# Designing a nanobody against a DUF448 protein

The target is a DUF448 domain-containing protein from the Terrabacteria group; the sequence used may be just one domain of it. Its site combines a strand around K31 to E34, a loop from I70 to E74, and a helix bearing T75, L76, E78, K79, A82 and E85. All structures and binding outcomes here come from a prediction model, not from measurement.

Target sequence: MDEQKIIRKCTACSKELSRDKLIKITVNNQKEVEIMPDSKFFGRSAYICKDIDCIEKAFKKGRIFKILKIKQDETLKEKIRAVLEN

Starting nanobody: QVQLVESVGGLVQPGDSLRLSCAASGPGFRLLDLAWFRQVPGKEREFVSHIDVLGTTKYADSVEGRFTISRDSAKRTVYLQMNTLAPEDTAAYYCAATNRVIYDVERVGGYQSWGQGTLVTVSS

Modelled complex:
């Protein structure tokens, strides 16, 4: 059974990759943020390559917080970086 | 899906100390904020303590100075050191986890995973 790959653009470098190769970050209508969210967590999303340089770029001058329209938070970057470790 | 299992609690005397642990299984421990809540039968769960991925902690006023939350990424475990226990600390203690960034860490609804609870009894 073939599954069609969904392509998304990295927020930092603009490279287009299959969604399964990107880190998905979603903010819901209550302004909660989930990383690699389950299918029932809906909202505004951004995608970042699984690469430390792209993560750093996404946080430069608060870019990711502006894209997601959320307040600054000290833990989000560390949570996203943790996706790379393993 | 993270699964959480608390250590066995216990029966202690006022003034005693007890350390609870909560082991996490499943992916993504390092993404998790971790918390302890407690519940007396017939009452709502109440916030006890929270620790984020950076190690920053928060405590309920009733336990601050007596309880310490900590985490160990290598053992995939969160701890609650409870010192100077009093009868009012008697409750079922629950560990909780979320990978979300949430505003109100004391809100039960912000947590995605919960342990089964463990009873701590402080005799009077």

Numbering runs sequentially along each chain rather than following an antibody scheme, and swaps always refer to the binder. At the start, the binder's CDR1 and CDR2 lie against the target's helix, while CDR3 follows its strand. Each variant is made from the running best and compared with it.

## The strand and the helix

Q: What does L31V+R100K+Q112H do to the starting design?

A: It is expected to reduce affinity greatly. Binder V31 trades packing on target I35 and A82 for V83. Binder K100 keeps the salt bridge to target E32, but loses the one to E34 and the packing on V33 and F41. Binder H112 gives up a hydrogen bond to target E34. Weaker anchoring on the strand may contribute, though no swap is isolated.

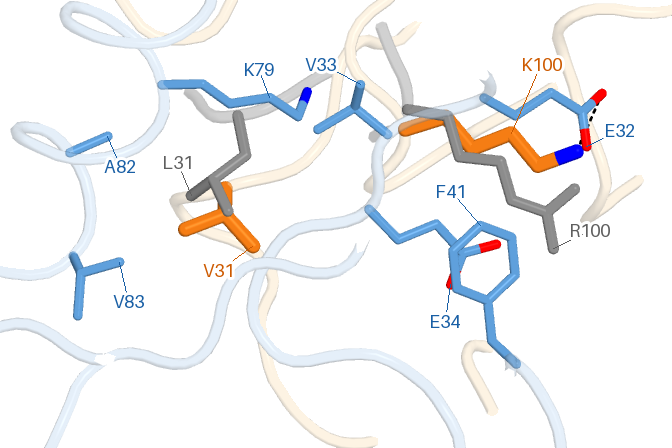
R100K and L31V near target E32, E34, A82 and V83, with old side chains gray, new ones orange and target residues blue. Throughout, dashed lines are the polar contacts of just the one model drawn; some don't hold up in repeat predictions, and the text doesn't count them.

Q: How does V53I+Y103D fare?

A: The pair is expected to enhance affinity and becomes the running best. In CDR2, I53 covers target T75, E78 and K79, as valine did. In CDR3, D103 loses tyrosine's packing on target K31 but forms a salt bridge with K71. Either the extra nonpolar bulk or the charge pairing could be responsible.

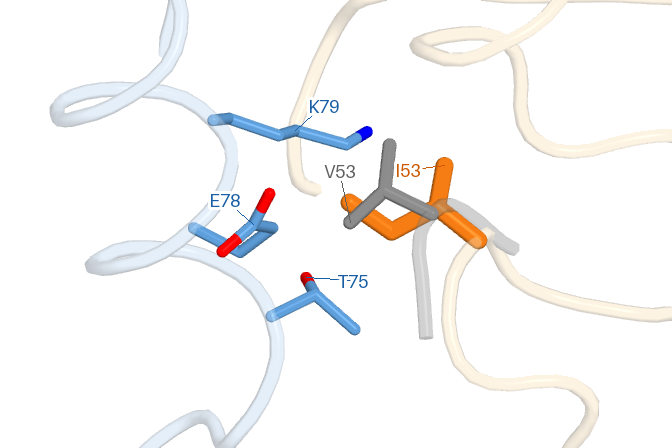
V53I beside target T75, E78 and K79.

## Around target K79

Q: What follows from V101N in CDR3?

A: A large reduction in affinity is expected. Binder V101 nestles among target V33, D73, L76 and K79. Asparagine keeps the backbone hydrogen bond to target V33 and adds hydrogen bonds to D73, T75 and K79, but stops packing on V33, D73 and L76. Polar bonds apparently cannot replace that nonpolar fit.

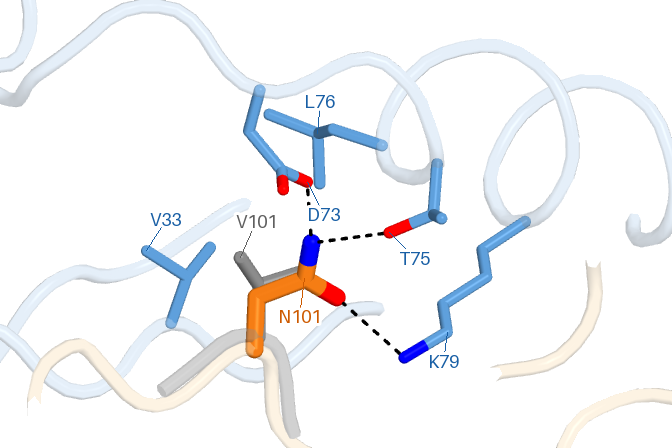
V101N among target V33, D73, T75, L76 and K79.

Q: What about I53L?

A: Affinity is expected to stay about level, and I53 is retained. Leucine rests on the same target residues, T75, E78 and K79, suggesting that this spot accepts either branching pattern.

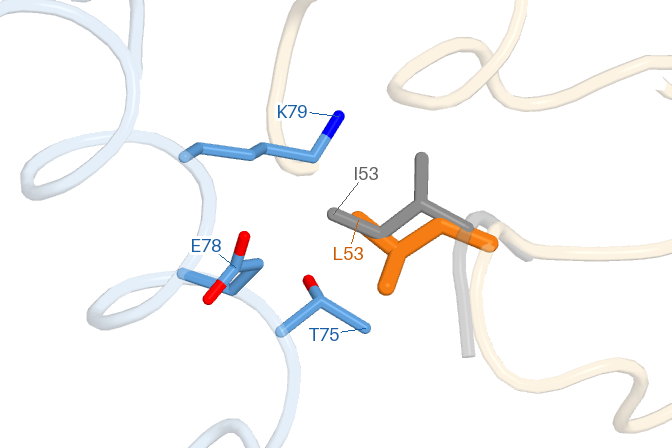
I53L against target T75, E78 and K79.

Q: How does L31R+Q112F compare?

A: It is expected to reduce affinity sharply. Binder R31 still packs on target A82, while F112 loses glutamine's faint contact with target E34. The salt bridge from binder R30 to target E78 also goes. A charge may sit poorly against nonpolar A82, but the swaps are not separated.

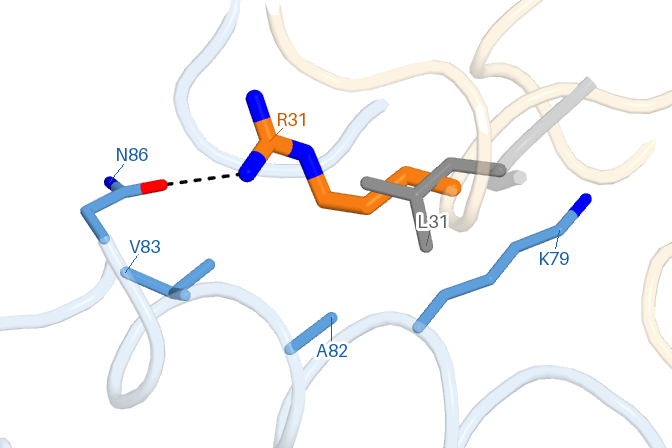
L31R near target K79, A82, V83 and N86.

Q: What is the effect of L31F+V101I?

A: Expected affinity falls steeply. Binder F31 adds packing on target K79 to that on A82, and I101 keeps valine's contacts. Binder Q112 gains a hydrogen bond to target E34, while binder R30 loses its salt bridge to target E78. The larger side chains may shift the loops.

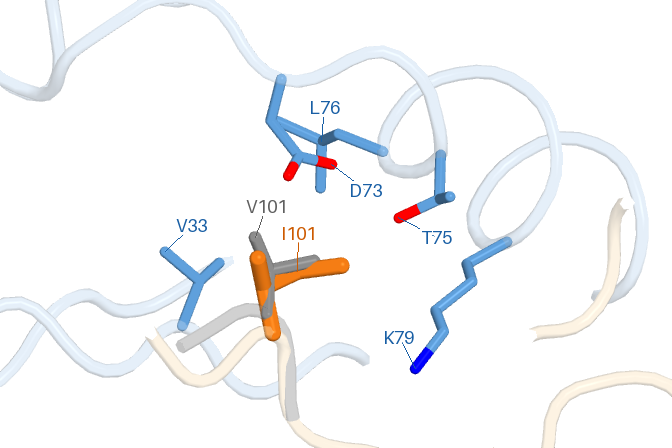
V101I amid target V33, D73, L76 and K79.

Q: And V101I alone?

A: This swap is expected to reduce affinity, though less severely. The contacts are unchanged and do not explain it; perhaps the space has little room for another carbon. The steeper fall with the pair suggests that L31F carries its own cost.

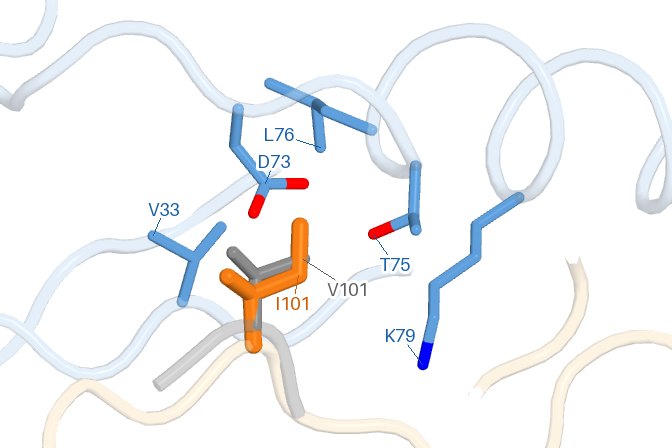
V101I with target V33, D73, L76 and K79.

## CDR2 and neighboring loops

Q: What happens with L54I+G110L?

A: A large loss of affinity is expected, and the model cannot place the binder reliably. Previously, binder L54 lay on target E74 and T75, and binder G110 grazed target E32. Replacing a flexible glycine with leucine could distort CDR3, although the swap at 54 may also matter.

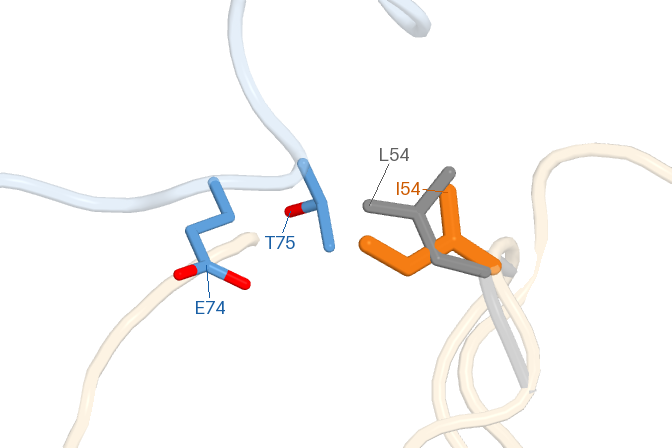
L54I near target E74 and T75, with the variant laid onto the earlier design's pose.

Q: What does D52N do?

A: It is expected to enhance affinity, and N52 joins the running best. Like aspartate, it packs on target T75, but it also hydrogen-bonds to target E74, as binder T56 now does. The likely reason is that a negative charge near a glutamate gives way to a similarly sized hydrogen-bond donor.

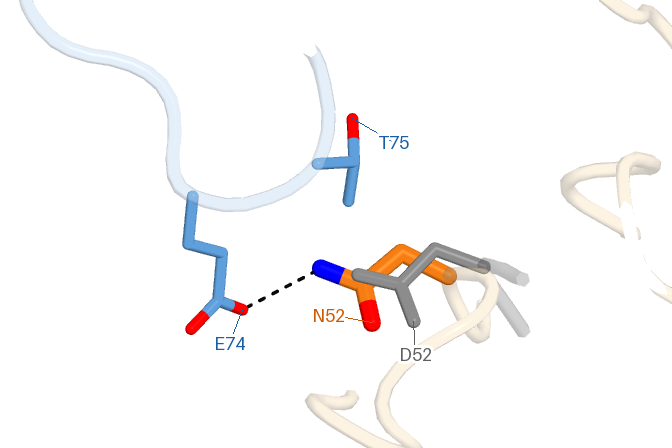
D52N beside target E74 and T75.

Q: How does L31Y+V101Q+R107H perform?

A: Together they are expected to reduce affinity greatly. Binder Y31 spreads from target A82 onto K79 and V83, and Q101 adds hydrogen bonds to target D73 and T75. However, H107 loses arginine's salt bridge to target E32, and binder N52 lets go of target E74 and T75. The result echoes V101N without isolating position 101.

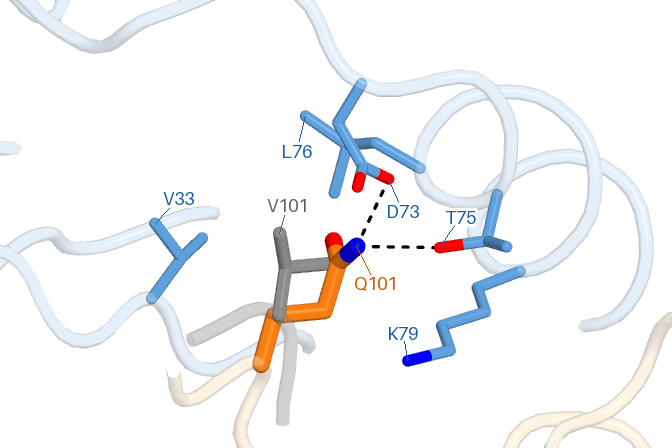
V101Q among target V33, D73, T75, L76 and K79.

Q: What comes of I53R+T56S+D103E?

A: Affinity is expected to drop heavily. Binder R53 gains a salt bridge to target E78, and E103 packs on target K31, which D103 by now only brushes. Yet both S56 and N52 of the binder lose their hydrogen bonds to target E74, which may outweigh those gains.

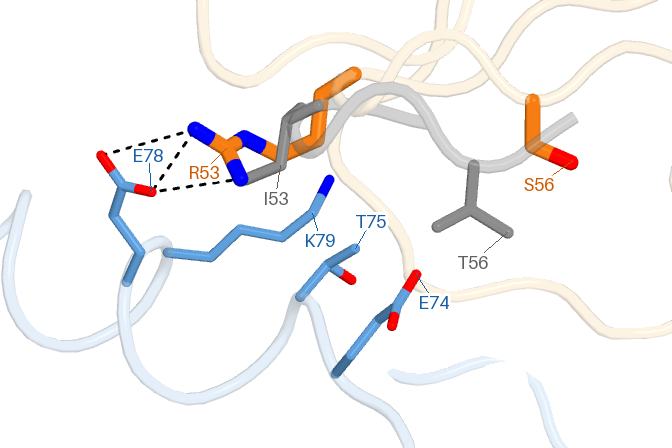
I53R and T56S near target E74, T75, E78 and K79.

Q: What about L54R+R100K+R107K?

A: The combination is expected to reduce affinity. Binder R54 keeps contact with target E74 but leaves T75. Binder K100 preserves the salt bridges to target E32 and E34 without arginine's packing on V33 and F41, and K107 no longer holds target E32. Matching the charge alone seems insufficient.

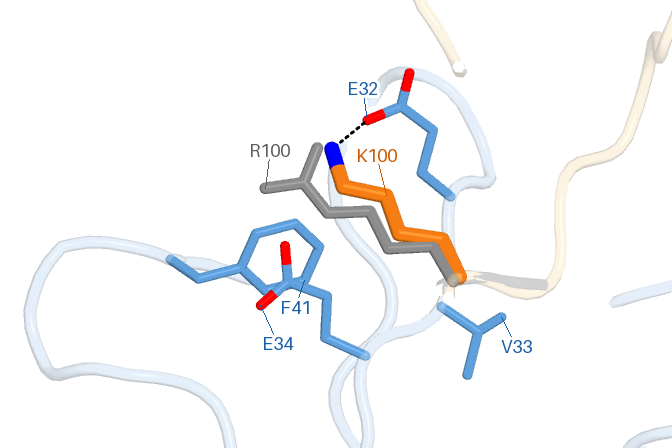
R100K beside target E32, V33, E34 and F41.

## CDR1 on the helix

Q: What does L31V+D33G do?

A: It is expected to reduce affinity severely, with no dependable binding geometry emerging. In the running best, binder L31 packs on target A82 and binder D33 forms a salt bridge with target K79. Shortening the leucine and removing the charge plausibly loosens CDR1's hold.

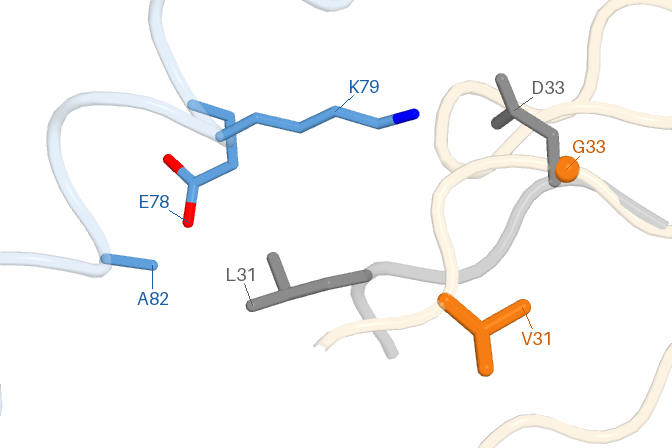
L31V and D33G near target E78, K79 and A82, with the variant superposed on the earlier design's pose.

## CDR3 along the strand

Q: How does L54T+I102E fare?

A: A large reduction in affinity is expected. Binder T54 only skims target E74 and T75, where leucine packed. Binder E102 still lies against target E32, but now brings negative charges together. Repulsion and lost packing could both contribute.

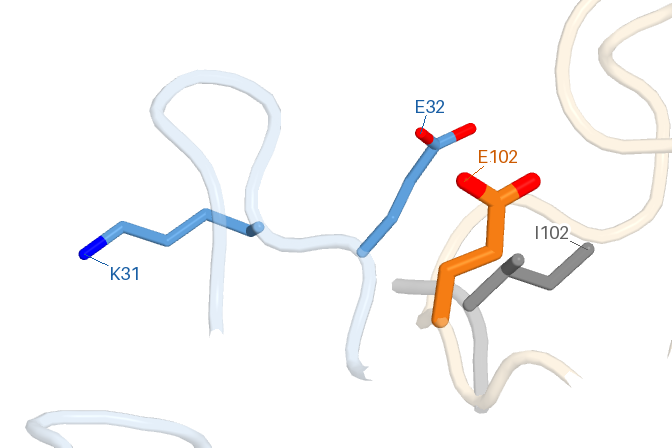
I102E beside target K31 and E32.

Q: What follows from N52A+G109H?

A: Expected affinity is far lower. Binder A52 loses the hydrogen bond to target E74 and hardly reaches T75. Where glycine made only slight contact, binder H109 hydrogen-bonds to target Q30 and E32, but the salt bridge from binder R107 to target E32 disappears. The new bonds apparently fail to compensate.

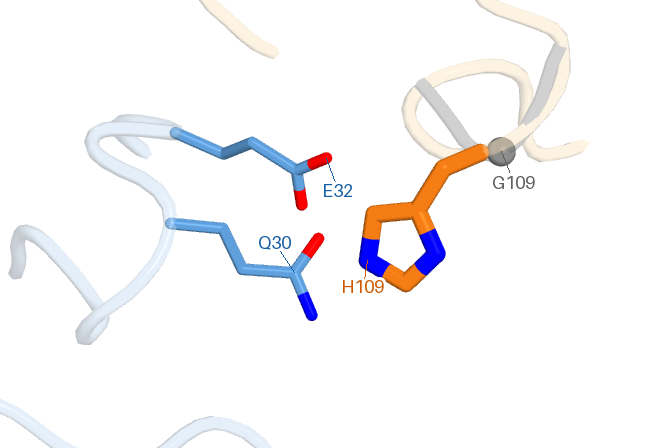
G109H near target Q30 and E32.

Q: And R100P?

A: This swap is expected to reduce affinity drastically, and the binder's placement becomes uncertain. Binder R100 pairs with target E32 and E34, packs on V33 and F41, and hydrogen-bonds to K79 through its backbone. Proline removes the charge and reach, and probably also constrains the loop beside binder V101.

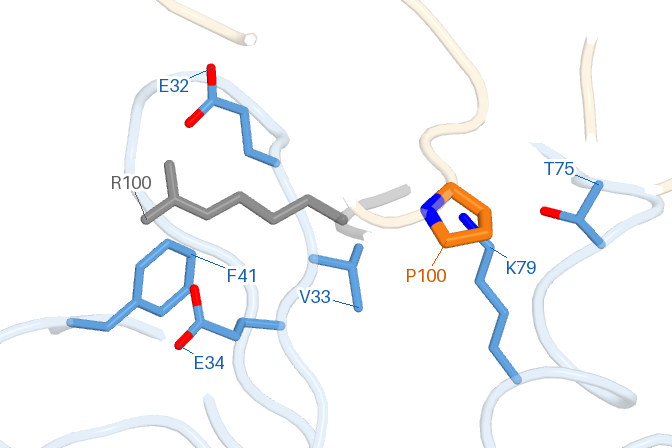
R100P near target E32, V33, E34 and F41, with the variant laid onto the earlier design's pose.

Q: What is the effect of D103F+V108L+G110A?

A: The set is expected to enhance affinity and is carried forward. Where aspartate only brushed the surface, binder F103 packs on target K31, I70, K71 and D73. An aromatic ring can cover isoleucine and the carbon stems of lysines. Binder position 108 still has no lasting target contact, and 110 still only grazes target E32. F103 is thus the likeliest contributor, though it is not tested alone.

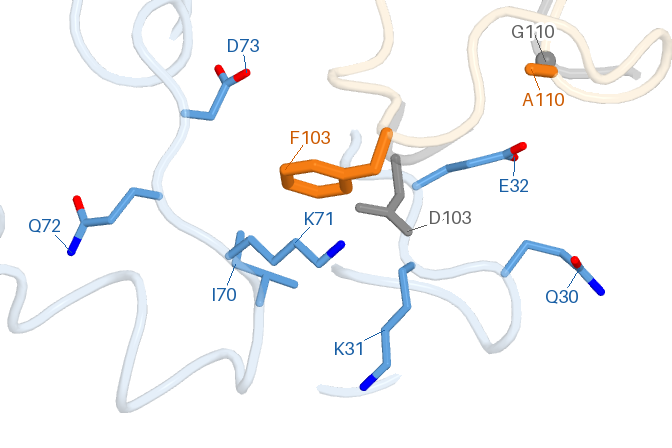
D103F and G110A near target K31, E32, I70, K71 and D73.

Q: What does Q112K do?

A: No appreciable change in affinity is expected, so Q112 stays. Binder Q112 hydrogen-bonds to target E34 in the running best, and lysine makes a salt bridge instead. That may add little because binder R100 already pairs with this glutamate.

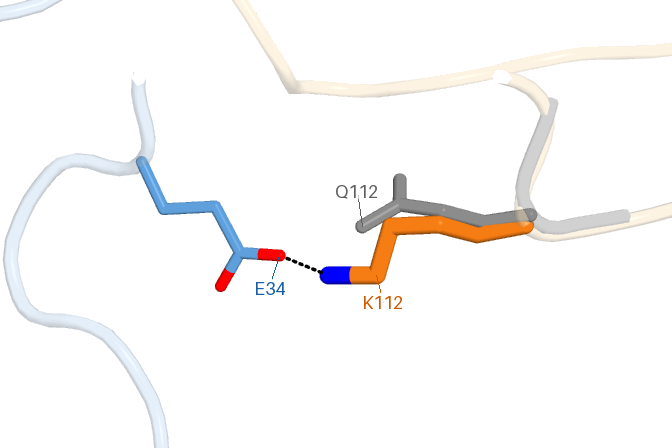
Q112K beside target E34.

## The whole interface

The best design overall carries D52N+V53I+D103F+V108L+G110A, where position 103 began as tyrosine. It is expected to enhance affinity greatly over the start, and its interface is predicted with confidence.

Final nanobody: QVQLVESVGGLVQPGDSLRLSCAASGPGFRLLDLAWFRQVPGKEREFVSHINILGTTKYADSVEGRFTISRDSAKRTVYLQMNTLAPEDTAAYYCAATNRVIFDVERLGAYQSWGQGTLVTVSS

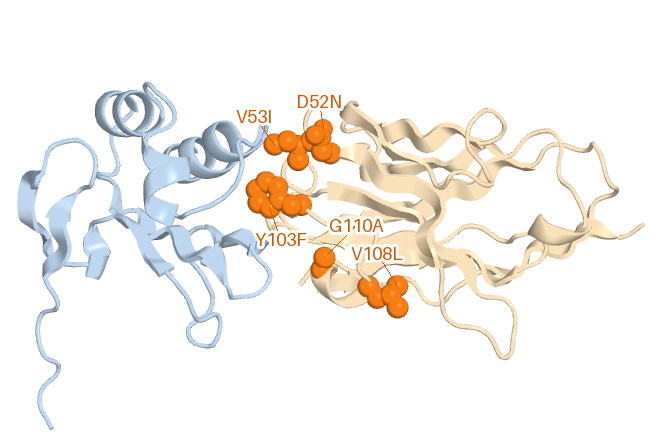
The final complex, with the target pale blue, the binder pale orange and side chains that differ from the start as orange spheres.

## What the target wants

Along the strand, the predictions favor arginine at binder 100, which combines salt bridges to target E32 and E34 with packing on V33 and F41. They favor compact, nonpolar valine at binder 101, against target V33 and L76. With less certainty, they support binder R107 and uncharged I102 at target E32, and F103 over target I70 and K71.

Around the helix, they favor neutral, hydrogen-bonding asparagine at binder 52 facing target E74, aided by binder T56, and either isoleucine or leucine at binder 53. Binder L31 on target A82, binder D33 opposite target K79 and binder L54 on target T75 look worth keeping, although they are only changed alongside other swaps. Binder R30, never swapped, pairs with target E78 and E85.

The predictions argue against polar or larger residues at binder 101, proline at 100 and, more tentatively, acids beside target E32 or E74. Extra hydrogen bonds or salt bridges appear to offer little when they cost existing packing or anchors.